Side-chain preferences of an antibody Fv against rice actin-depolymerizing factor 4

The target was actin-depolymerizing factor 4 from Oryza sativa subsp. japonica: MANSSSGVAIHDDCKLKFNELQSKRMHRFITFMMDNKGKEIIVDKIGDRTTSYEDFTSSLPEGDCRFAIYDFDFLTAEDVPKSRIFYILWSPDNAKVRSKMLYASSNERFKKELNGIQLEVQATDAGEISLDALKDRVK

The starting Fv, with heavy (H:) and light (L:) chains each numbered sequentially, was: VH: EVQLVESGAEVKKPGSSVKVSCKASGYTFKGYNIHWVRQAPGQGLEWMGGILPFMDKAYYAQKFQGRVTITADESTSTAYMELSSLRSEDTAVYYCARNGGGFVLQGSVWGQGTTVTVSS VL: QSALTQPASVSGSLGQSVTISCTGTSSVILGYGLVSWYQQHPGKAPNLMIYETLRASGVSNRFSGSKSGNTASLTISGLQAEDEADYYCSSADSSGNAVFGGGTKLTVL

Predicted structure:
């Protein structure tokens, strides 16, 4: 398990909760983390549709990595309501190098398990996933 | 504590306009959407429109398109609703409501309501 | 003319259960699971009770919401005098505009 090219399993709940967000619009955001052994990606936190952007960013640890999905609602230039599903690799500078490497090496495989991602961001601080940053990506 | 505080009651003549304010406190204003809902005496709730403060963009119920303008001022954490060409049918209590980051009104925090009376 | 239809009134006795229905038209689909229920006492702002399938913070477990097809239901069990109020369902149309039902007056006998 730890010796494969990815080395990391993906818990079934990750895809199930993502599908709940994508297909049924049940969640605003989902965060994912490595388990304590660094061998499996598991669901960390789930925000419902009443949560805010600040609830989401507050869920991201300053000293550790996460994968995250955020369902972003916006208005187009024509004032049409739309949404886009962002996939976020949260890799803050204060995270341990070992953690950053583990998340980076697992990123492409995990992302492929989440069918329906529309936009991707790698972020080292909250400014890179600010509301303005997300807005700029959906233009 | 999260609060929405609306401006005071207004008495207006037909044909004029009214601008109701909704001052937000206790949270990061830009992160939540604001909706405006009115209620005529003895009647139900009627959605008028909403605004996404982070985009400074509003969207409106078709019934009010052209008569209502919804704006927000992030620097003062205040949303505004202006209704023009007032008629007696516009006599109502006007509420602002805070929504999460989505378009569907799921207002967990409401202003106290602003009574607008339109009479000659 | 509301795109969400509610009965004008319902009544129930103390301790009993009542169900308030909310039926959408084909143009207002309850299908995104984005139905909310509000309670409103006279002279007060609406109070969010149910959003989607979840109770809002502080709401008694006597209140529950459900949806089947194009009809949402609010069920209140163990009726108390304080439950006497107006109840509104809310959803969104395909353009994302909010829509309210016409409201239901609940009388507790």
């Amino acid at each position: 398990m730890a010796n494969s090219s990815s080395g990391v399993a993906i818990h079934d709940d990750c895809k199930l909760k993502f599908n709940e967000l994508q297909s049924k619009r049940m969640h605003r955001f989902i965060t994912f983390m490595m388990d304590n052994k660094g061998k499996e990606i598991i669901v960390d936190k789930i925000g419902d549709r009443t949560t805010s952007y600040e609830d989401f960013t507050s869920s991201l640890p300053e000293g550790d990595c996460r994968f995250a999905i955020y369902d972003f609602d916006f208005l187009t230039a024509e004032d049409v309501p739309k949404s886009r599903i962002f996939y976020i690799l949260w890799s803050p500078d204060n995270a341990k190098v070992r953690s950053k490497m583990l998340y980076a090496s697992s990123n492409e495989r995990f992302k492929k398990e989440l069918n329906g991602i529309q936009l991707e961001v790698q972020a080292t601080d909250a400014g890179e996933i600010s509301l303005d940053a997300l807005k700029d990506r959906v233009k | 504590e999260v609060q929405l505080v609306e401006s005071g009651a207004e008495v207006k003549k037909p044909g004029s306009s009214v601008k109701v304010s909704c001052k937000a406190s206790g949270y990061t204003f830009k992160g939540y959407n604001i909706h405006w809902v009115r209620q005529a005496p003895g009647q139900g709730l009627e959605w008028m429109g909403g605004i996404l403060p982070f985009m400074d963009k509003a969207y409106y119920a078709q019934k009010f398109q052209g008569r209502v303008t919804i704006t927000a001022d992030e620097s003062t954490s205040t949303a505004y609703m202006e209704l023009s060409s007032l008629r007696s049918e516009d006599t109502a209590v006007y509420y602002c409501a805070r929504n999460g980051g989505g378009f569907v009104l799921q207002g967990s925090v409401w202003g106290q309501g602003t009574t607008v009376t339109v009479s000659s | 003319q509301s795109a969400l239809t509610q009965p004008a009134s319902v009544s129930g006795s103390l301790g009993q259960s009542v169900t308030i229905s909310c039926t959408g038209t084909s143009s207002v689909i309850l299908g995104y699971g984005l139905v909310s229920w509000y309670q409103q006492h006279p002279g007060k702002a609406p109070n969010l009770m149910i959003y989607e399938t979840l109770r809002a913070s502080g709401v008694s477990n006597r209140f529950s919401g459900s949806k089947s097809g194009n009809t949402a239901s609010l069920t209140i069990s163990g009726l108390q005098a304080e439950d006497e109020a107006d109840y509104y369902c809310s959803s969104a149309d395909s353009s994302g505009n909010a829509v309210f039902g016409g409201g239901t007056k609940l009388t507790v006998l």

All structures and binding outcomes described here came from computed predictions, and none was measured.

The first mutant changed L:glycine 96 to tyrosine in CDR-L3. The glycine had no assignable contacts, since the starting design could not be placed reliably on the target. The mutant scored far above the start and became the running best. L:Tyr96 lay against Pro81 in a target strand, suggesting that an aromatic ring on proline supplied an anchor that glycine could not.

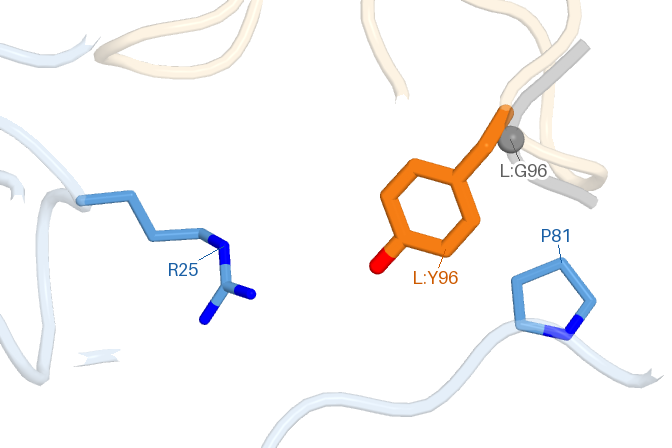
L:glycine 96 to tyrosine, with the old residue in gray, the new side chain in orange and target Arg25 and Pro81 in blue. Throughout, dashed lines are the polar contacts of just the one model drawn; the discussion ignores those that don't recur across predictions.

In CDR-L1, changing L:tyrosine 32 to aspartate replaced a ring that rested on target Lys24. Predicted binding was about the same, and the running best stood. The aspartate made a backbone hydrogen bond with target Arg25, while the heavy chain both gained and lost contacts, so the effects may have cancelled.

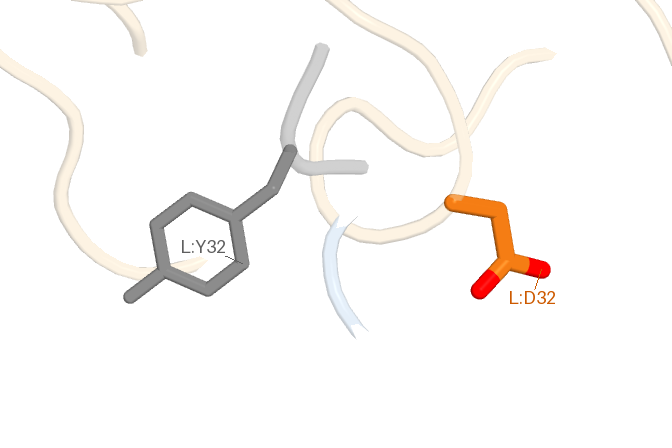
L:tyrosine 32 to aspartate, with the old binder superimposed on the new pose and no target residue near enough to draw.

The change of L:leucine 34 to tyrosine, also in CDR-L1, involved a residue without a consistent target partner. It was predicted to strengthen binding and was carried forward. L:Tyr34 reached Arg25 in a target loop. A ring suits the long, flat-ended arginine side chain, and this probably outweighed the loss of a hydrogen bond between H:Tyr32 and target Ser52.

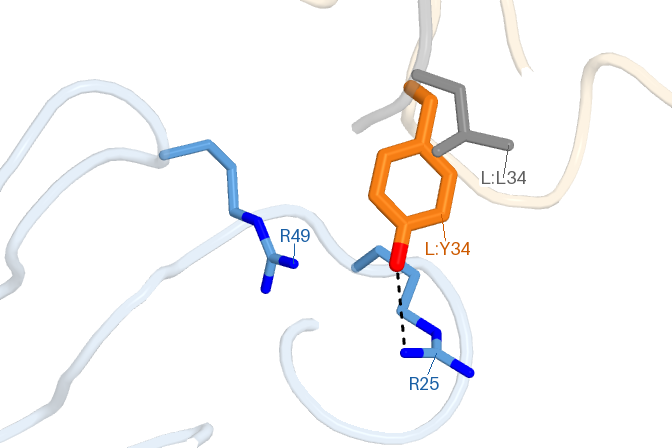
L:leucine 34 to tyrosine, with target Arg25 and Arg49.

The next mutant changed L:tyrosine 96 to tryptophan, enlarging the ring on target Pro81. It was a poorer predicted binder than the running best and was set aside. Tryptophan touched both Pro81 and Arg25, and contacts formed elsewhere, but H:Phe54 came away from target Lys135 and H:Phe103 from target Lys82. The extra bulk may have shifted the Fv at the heavy chain's expense.

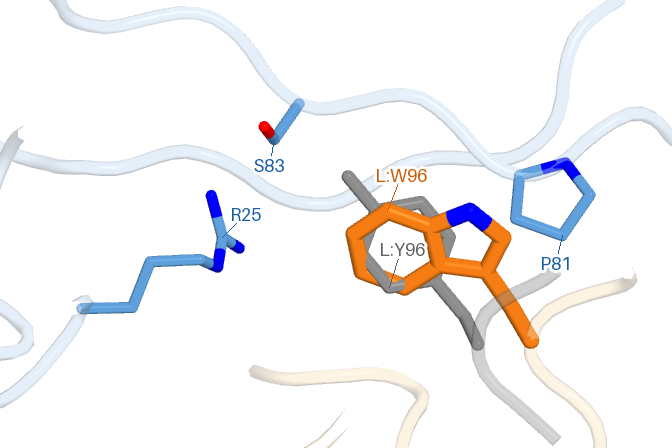
L:tyrosine 96 to tryptophan, with target Arg25, Pro81 and Ser83.

In CDR-H3, changing H:phenylalanine 103 to aspartate replaced a residue that lay across target Asp73, Pro81 and Lys82 and made a backbone hydrogen bond to Asp73. The calculation strongly disfavored it, and phenylalanine stayed. No reliable binding mode remained. Removing a large nonpolar surface while bringing negative charge toward Asp73 was the likely cause.

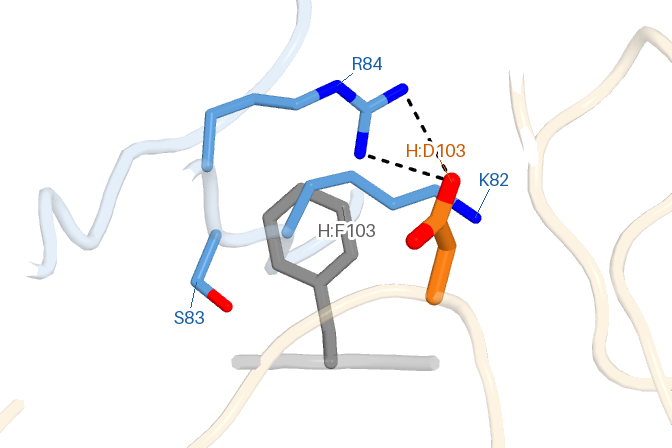
H:phenylalanine 103 to aspartate, with target Lys82, Ser83 and Arg84 and the old binder superimposed on the new pose.

Changing H:tyrosine 59 to tryptophan altered a CDR-H2 contact with Leu75 in a target strand. This mutant scored above the running best and replaced it. Tryptophan kept the contact, and H:Phe103 now also reached Leu75. The broader ring plausibly helped enclose the leucine in a nonpolar cluster.

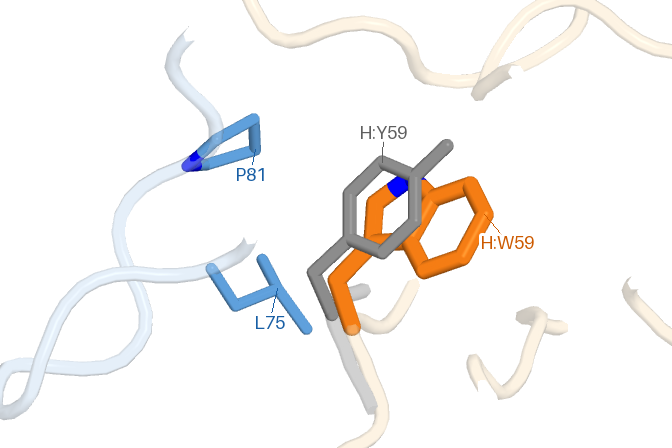
H:tyrosine 59 to tryptophan, with target Leu75 and Pro81.

The change of H:glycine 101 to arginine fell where the CDR-H3 backbone hydrogen-bonded to that of Thr51 in a target loop. It was predicted to weaken binding greatly and was dropped. The Fv could no longer be placed with confidence, probably because such closely approaching backbones left no room for a long side chain.

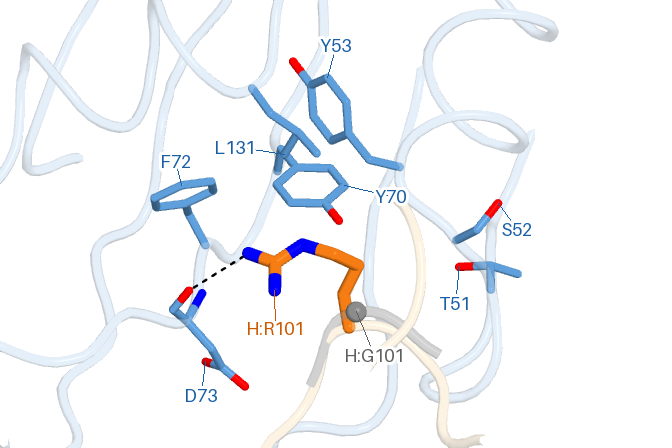
H:glycine 101 to arginine, with target residues including Thr51, Tyr53, Phe72 and Asp73.

In CDR-H1, changing H:threonine 28 to lysine replaced a residue that touched and hydrogen-bonded to Glu54 in a target helix. The mutant scored about level with the running best and was not kept. Lysine formed a salt bridge with Glu54, apparently trading one polar interaction for another of similar worth.

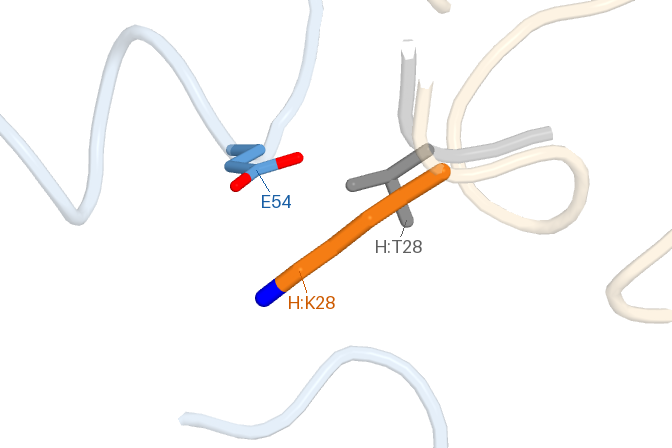
H:threonine 28 to lysine, with target Glu54.

Another mutant changed L:tyrosine 32 to arginine; in the running best, that tyrosine now rested on target Met26. The calculation had no clear preference, so tyrosine remained. Arginine sat near the like charge of target Arg25. New contacts, including L:Leu54 with target Met26, may have offset any repulsion and the contacts lost elsewhere.

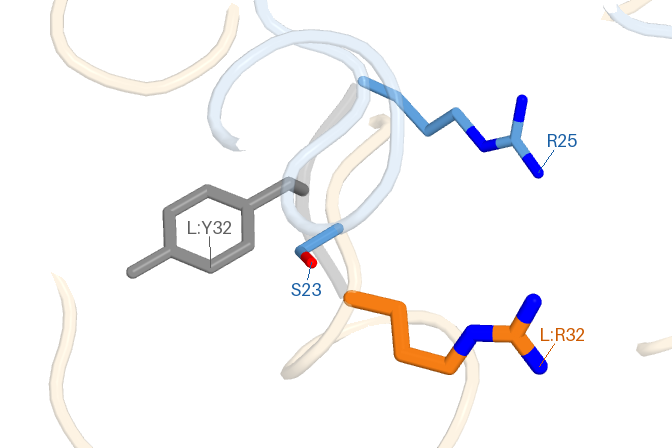
L:tyrosine 32 to arginine, with target Ser23 and Arg25 and the old binder superimposed on the new pose.

Changing H:glutamine 106 to aspartate shortened a CDR-H3 side chain lying against target Thr50. Predicted binding hardly moved, and the change was not retained. Aspartate still met Thr50, suggesting that this loop contact depended little on length or charge.

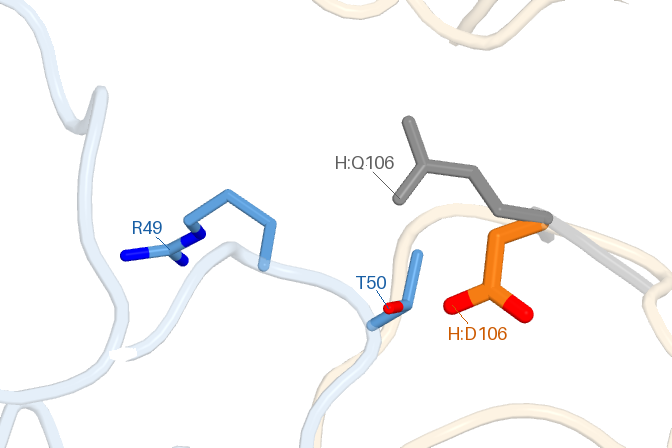
H:glutamine 106 to aspartate, with target Arg49 and Thr50.

The change of L:tyrosine 96 to leucine put a branched side chain in place of the ring on target Pro81. The mutant was expected to be a weaker binder and was discarded. Leucine still touched Pro81, but despite gains elsewhere, H:Lys30 lost its salt bridge to target Asp132 and L:Tyr51 left target Thr50. Taken with glycine and tryptophan, this suggested that tyrosine's size and shape mattered beyond simply reaching the proline.

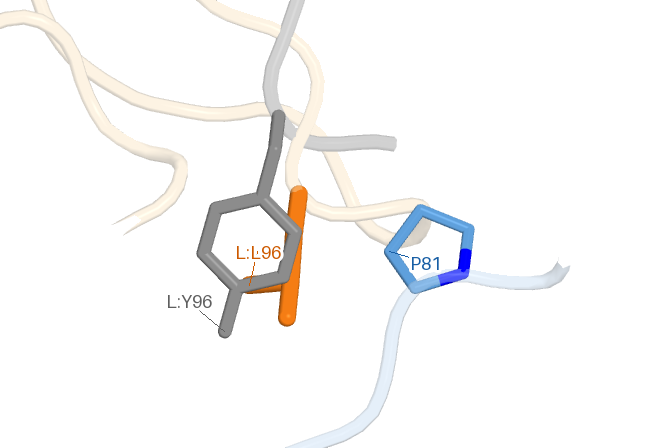
L:tyrosine 96 to leucine, with target Pro81.

Changing L:tyrosine 32 to tryptophan enlarged the ring beside target Met26. The result was a comparable predicted binder, leaving the running best in place. Tryptophan settled on target Lys24 while L:Glu52 took up Met26. With acidic, basic and aromatic replacements all tolerated, this position seemed to contribute little that was specific.

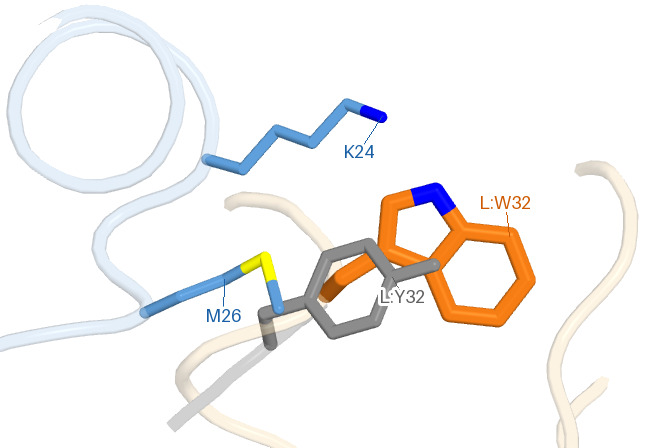
L:tyrosine 32 to tryptophan, with target Lys24 and Met26.

In CDR-H1, changing H:tyrosine 32 to glutamine replaced a residue that lay against and hydrogen-bonded to Ser52 in a target loop. The mutant scored below the running best and was not kept. Glutamine touched Ser52 without the hydrogen bond, and although L:Tyr34 gained contacts, H:Thr28 packed less closely with target Glu54 and H:Trp59 left target Leu75. The tyrosine may have helped seat the heavy chain as a whole.

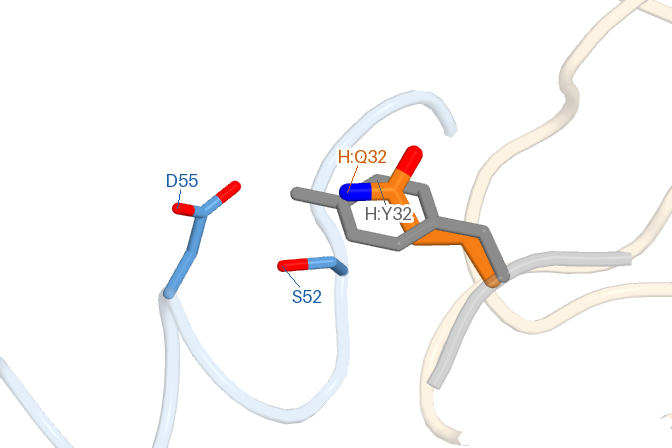
H:tyrosine 32 to glutamine, with target Ser52 and Asp55.

The neighboring change of H:glycine 31 to serine affected a residue that only grazed target Ser52, Tyr53 and Leu131. Predicted binding was essentially unaltered, and glycine was retained. Serine brushed the same residues and Glu54, so there seemed to be room for a small side chain. The H:Lys30 salt bridge and the H:Trp59 contact with target Leu75 disappeared, and the contacts did not explain why this cost so little.

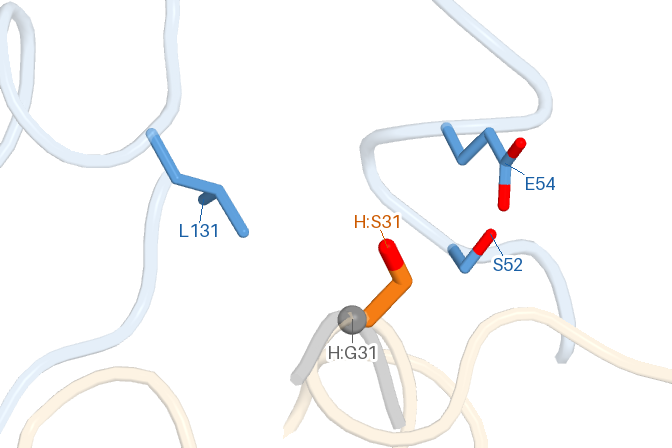
H:glycine 31 to serine, with target Ser52, Glu54 and Leu131.

The best design overall combined L:Tyr96, L:Tyr34 and H:Trp59. It scored far above the start, with a moderately confident predicted interface, and its sequence was: VH: EVQLVESGAEVKKPGSSVKVSCKASGYTFKGYNIHWVRQAPGQGLEWMGGILPFMDKAWYAQKFQGRVTITADESTSTAYMELSSLRSEDTAVYYCARNGGGFVLQGSVWGQGTTVTVSS VL: QSALTQPASVSGSLGQSVTISCTGTSSVILGYGYVSWYQQHPGKAPNLMIYETLRASGVSNRFSGSKSGNTASLTISGLQAEDEADYYCSSADSSYNAVFGGGTKLTVL

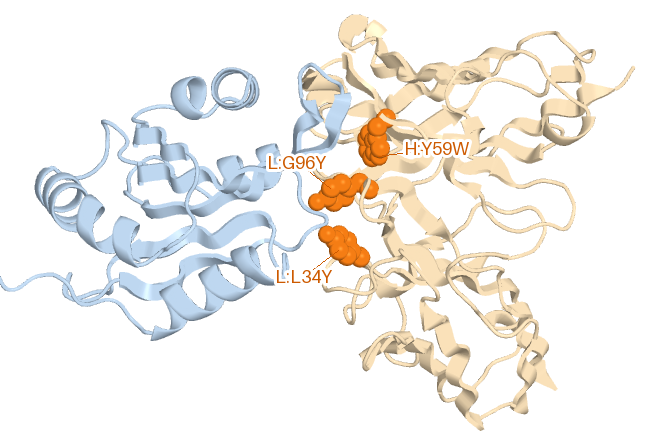
The final complex, with the target in pale blue, the binder in pale orange and side chains that differ from the start as orange spheres.

Overall, the predictions favored aromatic and nonpolar cover for the target strands bearing Phe72, Phe74, Leu75 and Pro81. They preferred phenylalanine at H:103, tryptophan at H:59 and tyrosine at L:96, while H:Leu52, H:Phe54 and H:Met55 completed this surface but were never varied. Along the target's Thr51 and Ser52 loop, they favored glycine at H:101 and tyrosine at H:32. Tyrosine was also preferred at L:34, although its contact with target Arg25 was not evident in the final model. Salt bridges joined H:Lys30 to target Asp132 and H:Lys57 to target Asp79, but neither was tested directly.

The changes tried at L:32, H:28, H:31 and H:106 offered no clear predicted gain. The calculations argued against negative charge at H:103, a long charged side chain at H:101, glutamine at H:32, and glycine, leucine or tryptophan at L:96.